A glutamate on an exposed strand marked this site on a peptidyl-prolyl cis-trans isomerase. Both chains of the starting antibody Fv met it, VH through the backbone and VL through salt bridges. Elsewhere, VH phenylalanines lay against a hydrophobic patch, and a VL loop paired with a target strand.

The target sequence: MAESTRIGQESRVTLHFALKLEDGNVVDSTFDKQPASFKVGDGNLLPGFEQALFGLKAGDKRTLSILPEQGFGQPNPQNVQIMPRDQFQDMELAEGLLVIFNDAAKTELPGVVKAFDEQQVTVDFNHPLAGKTLAFEVEIIDVQPA

The starting design: VH: QVQLQESGPGLVAPSQSLSITCTVSGFFYFMLTINWVRQPPGKGLEWLGMIDSFDLLFYNSALKSRLSISKDNSKSQVFLKMNSLHTDDTARYYCARTTDYGDVYWGQGTTLTVSS VL: DIVLTQSPASLSASVGETVTITCRASGNVNKKLAWYQQKQGKSPQLLVYYADVLEDGVPSRFSGSGSGTQYSLKINSLQPDDFGSYYCQHRFIAPWTFGGGTKLEIK

Folding the sequences together gives this model.
């Protein structure tokens, strides 16, 4: 039997997909337009979504459940950080301003200013989809090895 | 790979409104963050605004009252709208995609001329 | 809004020279600073992000440095292809303002 290439690290993948909330609302879909392409690990798709695709091959059709731990994380009160005002120095702050930090891996960590005074700034780093389970409907079109 | 292409009207009269479209192909729209940037002839780059994957919006402070950014995921398009145009709005308009690592990918840009 | 001031506004140099372009921020941008190159008639291209991380495919003769409010782009051993305009941009606190640009011309 000829072995079909299965998705793994460094695979180049072309697929149709739909991403849906639990209530059925479609967040994003390619089924009526051009399929998406990416290389596993290139940063164009979250790692948990990539891992859910591992082992699939061209022709496969699946609806994958993406738990918060695989997707956008759980909402966490500890992701609301109170920081010393002096980290922001003389900058003009307002509620709702977007601030972007980087983690040790140089990945961007966006947060929104929720409150501030002369001593402290409160920044909320929770993602809007934190805590949500998503349905990731896929149709794998092509898989090329690394 | 991922391609960004701006399209717009080219020429618009003062006091009218502008709509420029950024068409994005081959990508996951729920991962898409788009920035709009313009460049007047012979001048530097000016950031106009952004829309993130979840429709969180930020605008250039001086232009905020005249700008709106929106998406149509079904058409793979992001829109920049600007009203109350004047000749200083003549520029090349770019859409640019950002990644979680800070990488930025630019479209080719489209020229808008505001003239009577 | 954070204002970025680039210096110099224009610069003439010969192939093989080393040049440095500076970008001063009106407030701490916490290394959230990028450098772009724009050749005549082309879209800008990212060179450096997070102050000192080279974008993939950028030659090692480019280097970024800085923290807080002071940042620099250094180009060692200028090549003919390096002439064009250079812009800094911060991405710390919205809006994501650009510097005024530096035009690098062949002497």
């Amino acid at each position: 039997m000829a072995e079909s290439t299965r998705i793994g690290q460094e695979s180049r993948v072309t697929l149709h997909f739909a991403l849906k909330l639990e209530d059925g609302n479609v967040v994003d879909s390619t089924f009526d337009k051009q399929p998406a392409s990416f290389k596993v690990g290139d940063g164009n798709l979250l790692p948990g979504f990539e891992q859910a695709l591992f082992g699939l091959k061209a022709g496969d059709k699946r609806t994958l459940s993406i738990l918060p731990e695989q997707g956008f994380g759980q909402p966490n009160p500890q992701n609301v950080q109170i920081m010393p005002r002096d980290q922001f120095q003389d900058m003009e702050l307002a509620e709702g301003l977007l601030v972007i930090f980087n983690d040790a891996a140089k990945t961007e960590l966006p947060g929104v200013v929720k409150a501030f005074d002369e001593q402290q700034v409160t920044v909320d780093f929770n993602h809007p989809l934190a805590g949500k389970t998503l349905a990731f409907e896929v149709e794998i079109i092509d898989v090329q090895p690394a | 790979q991922v391609q960004l292409q701006e399209s717009g009207p080219g020429l618009v009269a003062p006091s009218q409104s502008l709509s420029i479209t950024c068409t994005v192909s081959g990508f996951f729209y729920f991962m898409l963050t788009i920035n709009w940037v313009r460049q007047p002839p012979g001048k530097g780059l000016e950031w106009l605004g952004m829309i993130d994957s979840f429709d969180l919006l930020f605008y250039n402070s001086a232009l905020k009252s005249r700008l709106s950014i929106s998406k149509d995921n079904s058409k793979s398009q992001v829109f920049l709208k600007m009203n109350s145009l004047h000749t200083d709005d003549t520029a090349r308009y770019y859409c640019a995609r950002t990644t979680d690592y800070g990488d930025v990918y630019w479209g080719q840009g489209t020229t808008l001329t505001v003239s009577s | 809004d954070i204002v970025l001031t680039q210096s110099p506004a224009s610069l003439s140099a010969s192939v093989g020279e080393t040049v440095t372009i500076t970008c001063r921020a009106s407030g701490n941008v916490n290394k959230k600073l990028a450098w772009y190159q724009q050749k005549q008639g082309k879209s800008p291209q990212l060179l450096v992000y997070y102050a000192d991380v080279l974008e993939d495919g950028v030659p090692s003769r480019f280097s970024g440095s800085g923290s807080g409010t002071q940042y620099s782009l250094k180009i060692n051993s200028l090549q003919p292809d390096d002439f064009g305009s250079y812009y800094c941009q911060h991405r710390f606190i919205a809006p994501w303002t650009f510097g005024g640009g530096t035009k690098l011309e062949i002497k």

Every structure and outcome here was a prediction, with no affinity measurement behind it. Numbering is sequential along each chain. Binder residues are marked VH or VL, and unmarked residues belong to the target. Each variant was built on, and compared with, the best design so far, the incumbent.

## Variant 1: H1 and L3

We began with VH F28L + VL R91Q. The phenylalanine had nestled among L15, F17, A36, F38 and L45, and the arginine had formed a salt bridge with that glutamate, E108.

The variant ranked worse. It could not be placed reliably on the target, so a cost from losing the ring or the charge was only an inference.

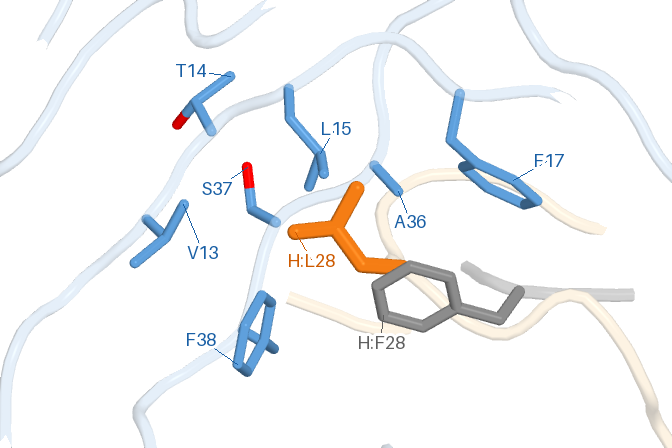
VH F28L is overlaid on the earlier pose near L15, F17 and F38, with the old side chain gray, the new one orange and target residues blue. The close-ups each come from a single predicted structure, whose polar contacts are dashed; the discussion ignores those that don't recur across predictions.

## Variant 2: H2

VH F54T + VH F58M replaced two rings, the first resting on H127, P128 and L129, the second on G96, L97 and L98.

The pair was predicted to be deleterious. No dependable pose emerged to show which edit mattered.

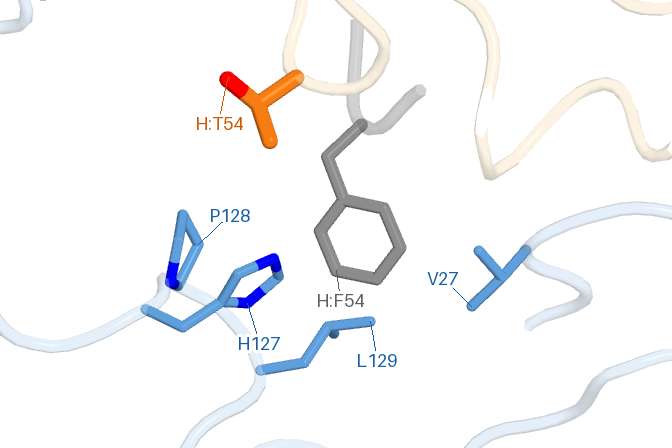
VH F54T is shown beside H127, P128 and L129.

## Variant 3: H3

Next came VH T99E + VH Y101F. The threonine had grazed E108, and the tyrosine had leaned on T107.

This ranked worse, with an uncertain pose. A new carboxylate near E108 might have been repelled.

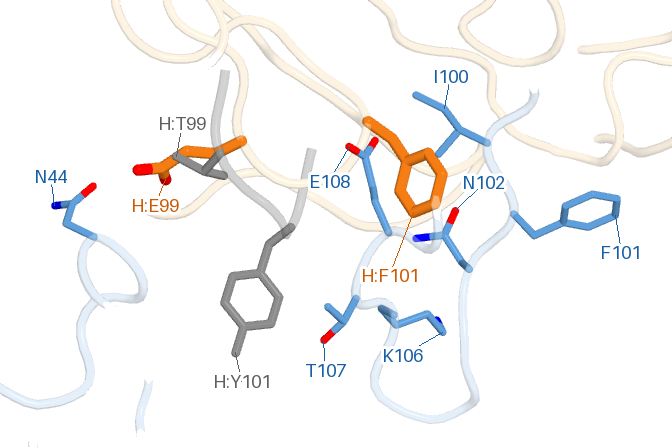
VH T99E + VH Y101F is overlaid on the earlier pose near T107 and E108.

## Variant 4: H1, H3 and L3

VH F28Y + VH D100L + VH Y101R + VL W96F altered the ring in the hydrophobic patch, an aspartate backbone-bonded to E108, the tyrosine on T107, and a tryptophan covering L98 and I100.

The combination was predicted to be deleterious. Without a trustworthy pose, the cause stayed open, and the starting design remained the incumbent.

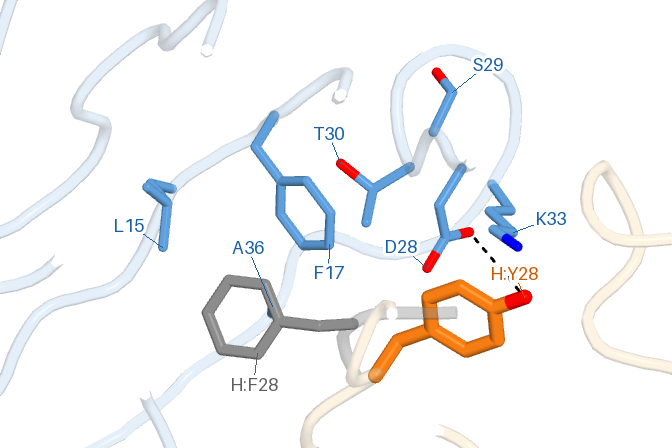
VH F28Y is shown with L15, F17 and A36.

## Variant 5: H2, H3, L2 and L3

In VH F54A + VH Y101K + VL V53E + VL A94T, the outgoing VH rings had touched the P128 loop and T107. The valine had brushed K106, and the alanine had paired with the L98 backbone.

The modelled interface improved, and all four edits were carried forward. VL E53 formed a salt bridge with K106. VL T94 kept the backbone pairing and added packing and a hydrogen bond to the L98 backbone. These gains plausibly offset the lost rings: VH A54 still touched P128, while VH K101 had no steady partner.

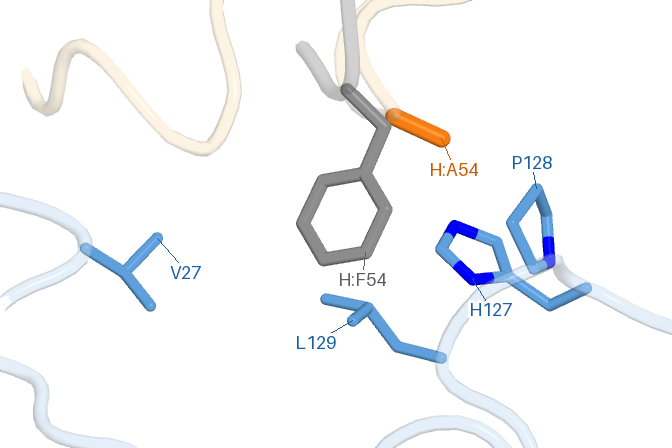
VH F54A is shown against H127, P128 and L129.

## Variant 6: H1 and L3

VH F27L + VH F28I + VL F92L + VL T94V came next. The VH rings had lain on N44 and the hydrophobic patch, the VL ring on M91, V99 and F101, and the threonine had held L98.

The modelled interface deteriorated sharply. VH I28 retained only F17 and L45, and VL L92 lost V99 and F101. VH L27 and VL V94 made only glancing contact. Valine resembles threonine but lacks its hydroxyl, so lost hydrogen bonding may have compounded the thinner packing.

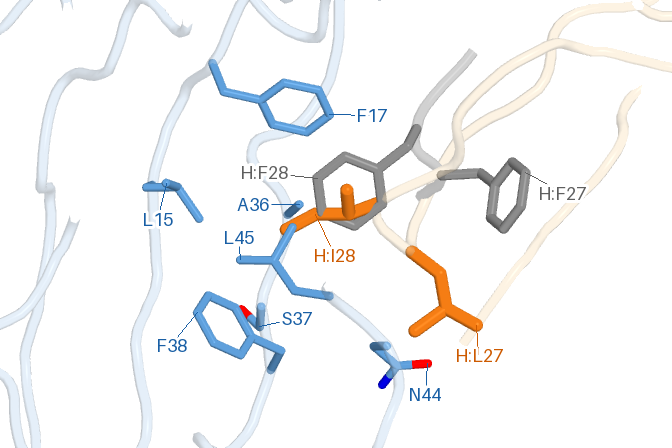
VH F27L + VH F28I is shown among F17, F38, N44 and L45.

## Variant 7: H3 and L1

VH D100L + VL K32Q removed two charges. The aspartate had sat against E108, while the lysine had salt-bridged E108, touched I100 and hydrogen-bonded to N102.

This ranked better and became the incumbent. VH L100 packed against G43 and L46 and made backbone bonds to G43 and E108. VL Q32 traded the salt bridge for a hydrogen bond to the I100 backbone. Removing an acid beside E108 may have helped, although the same leucine had not rescued variant 4.

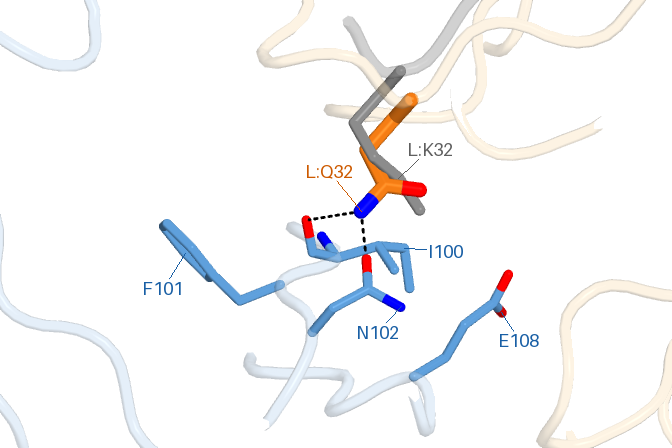
VL K32Q is shown with I100, N102 and E108.

## Variant 8: H1 and H3

VH G26R + VH F28V + VH Y29H + VH L100Y changed backbone partners of S37 and D28, the ring between them, and the leucine on G43 and L46.

It ranked far worse. VH V28 reached only F38, and the other three positions lost their backbone bonds. Both loops seemed to have loosened, with no single edit identifiable as the cause.

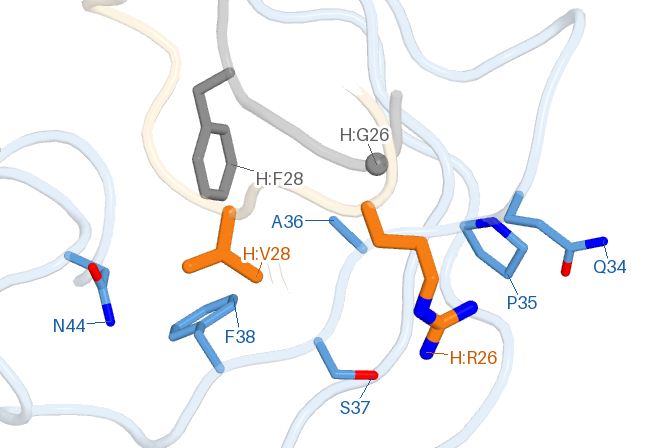
VH G26R + VH F28V is shown near P35, S37 and F38, with the old binder overlaid on the new pose.

## Variant 9: H1

VH F28Y + VH Y29Q revisited the ring in the hydrophobic patch and its neighbour, whose backbone had bonded to D28.

The pair was predicted to be strongly deleterious, and no reliable pose was found. A hydroxyl may be poorly tolerated in that nonpolar patch, though the glutamine could have contributed.

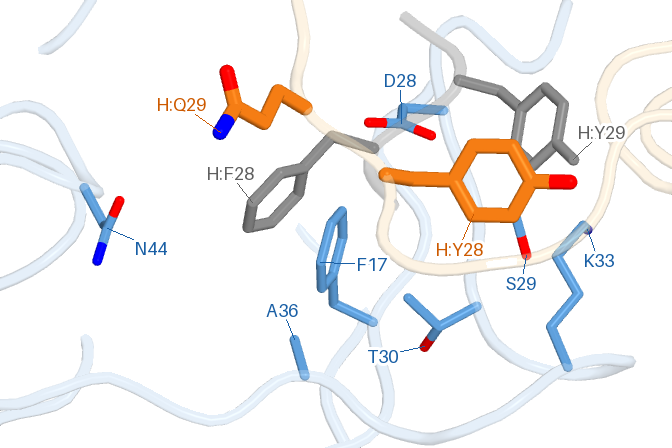
VH F28Y + VH Y29Q is shown near F17, D28 and A36.

## Variant 10: H3 and L3

VH L100R + VL T94I replaced the leucine against G43 and L46 and the threonine bonded to L98.

The modelled interface deteriorated greatly. VH R100 gained a salt bridge with target D103 and a hydrogen bond to T107, but left G43 and L46. VL I94 kept the backbone pairing without threonine's extra bond. Apparently the new contacts could not repay those losses.

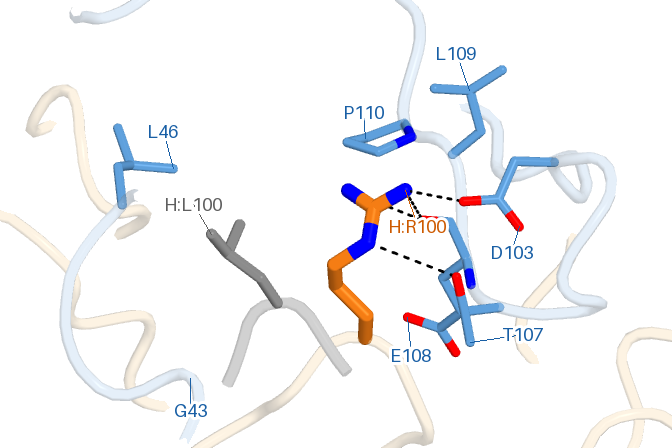
VH L100R is shown with target G43, L46, D103 and E108.

## Variant 11: H3 and L1

VH T99N + VL G27N changed two lightly engaged residues. The threonine had skimmed D42, G43, N44 and E108, and the glycine Q89 and M91.

The pair was predicted to be beneficial and was kept. VH N99 hydrogen-bonded to N44 and the D42 backbone, while VL N27 bonded to Q89 and D90 and rested on M91. Neutral amides, able to donate and accept hydrogen bonds, probably suited these polar loops.

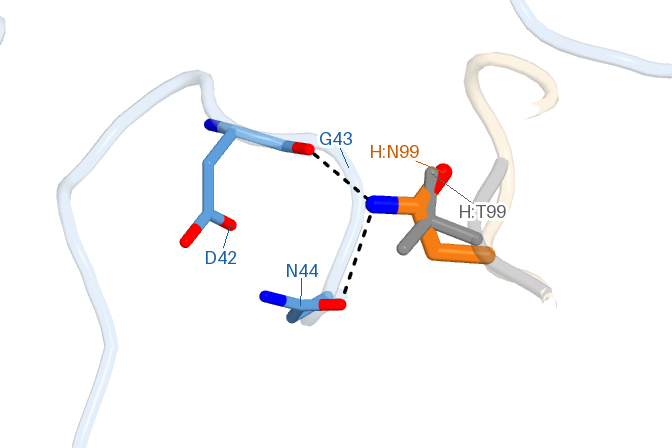
VH T99N is shown beside D42, G43 and N44.

## Variant 12: H1 and H3

In VH Y29L + VH D103K, the tyrosine had bonded to D28 through its backbone, and the aspartate had just reached D42.

The modelled interface improved, giving a new incumbent. VH L29 kept the bond and added packing against D28, and VH K101 now bonded to T107 and the A105 backbone. VH K103 still scarcely met D42, though reversing the charge near that acid might have helped.

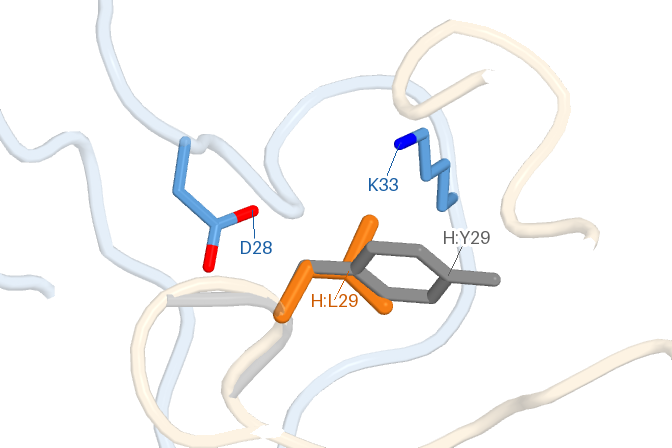
VH Y29L is shown with D28 and K33.

## Variant 13: H1 and L2

VH F27L + VL Y50F edited rings that had rested on N44 and N102, respectively.

The change was predicted to be neutral, so the incumbent stayed. VL F50 still met N102, while VH L27 made only faint contacts. This suggested that VH F27L had not been the main cost in variant 6.

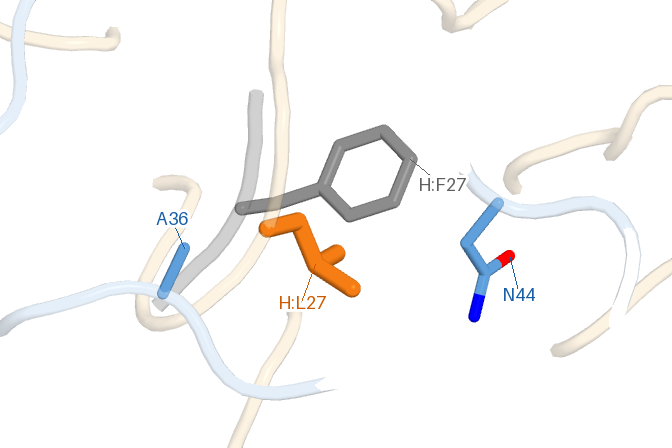
VH F27L is shown near A36 and N44.

## Variant 14: L1 and L3

VL Q32W + VL W96Y replaced the glutamine bonded to I100 and N102 and the tryptophan over L98 and I100.

The variant ranked worse. VL W32 packed broadly but lost the N102 hydrogen bond, and VL Y96 hardly reached L98 and I100. Either loss could have outweighed the added packing.

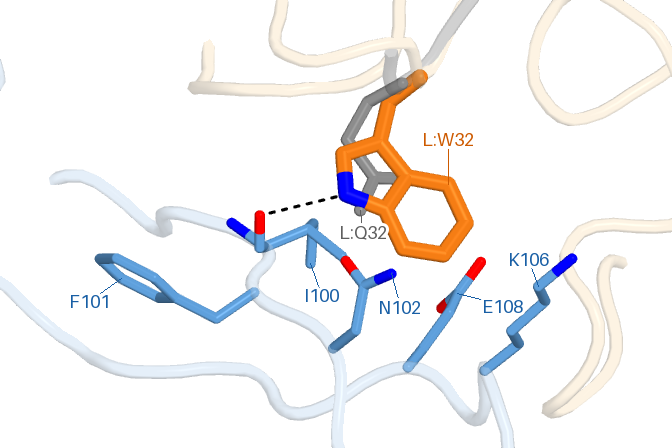
VL Q32W is shown with I100, F101, N102 and E108.

## Variant 15: H1, H2, L1 and L3

VH F27Y + VH F58E + VL N27K + VL W96F changed residues lying, in order, on N44, L98, M91, and both L98 and I100.

The modelled interface deteriorated. Those contacts survived, VH E58 bonded to the L98 backbone, and VL K27 salt-bridged D90, so the edited positions offered little explanation. Losses nearby, including VL I93 leaving F88 and M91, may have mattered.

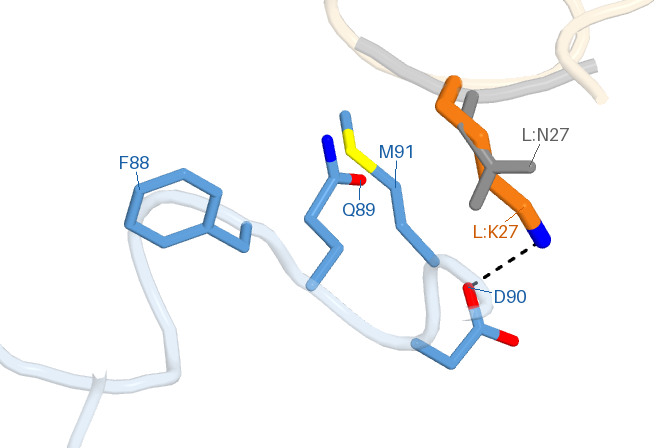
VL N27K is shown beside Q89, D90 and M91.

## What the predictions favored

Variant 12 was the overall best and ranked far better than the start, with a confidently modelled interface. It carried VH Y29L + F54A + T99N + D100L + Y101K + D103K and VL G27N + K32Q + V53E + A94T.

The final design: VH: QVQLQESGPGLVAPSQSLSITCTVSGFFLFMLTINWVRQPPGKGLEWLGMIDSADLLFYNSALKSRLSISKDNSKSQVFLKMNSLHTDDTARYYCARTNLKGKVYWGQGTTLTVSS VL: DIVLTQSPASLSASVGETVTITCRASNNVNKQLAWYQQKQGKSPQLLVYYADELEDGVPSRFSGSGSGTQYSLKINSLQPDDFGSYYCQHRFITPWTFGGGTKLEIK

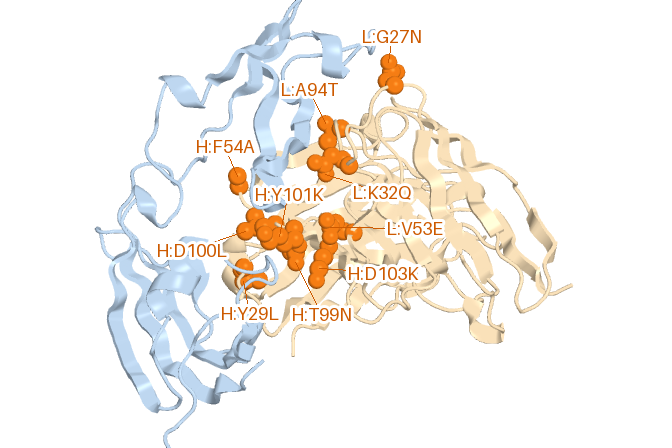
The final complex is shown with the target pale blue, the binder pale orange and side chains that differ from the start as orange spheres.

Because edits always came in groups, each positional preference remained an inference. The predictions favored two hydrophobic anchors. One was VH F28, alongside the never-edited VH F30, on the patch around F17 and L45. The other was VL F92, VL I93 and VL W96 along the strand from L97 to F101, with VL T94 hydrogen-bonding to L98.

Around these anchors, they favored leucines at VH 29 and VH 100, neutral amides at VH 99 and VL 32, and complementary charges, with VL E53 facing K106 and VL R91 facing E108. The changes to avoid, on these predictions, were shrinking or hydroxylating VH F28, shrinking VL W96, taking the hydroxyl from VL T94, and putting arginine or tyrosine at VH 100.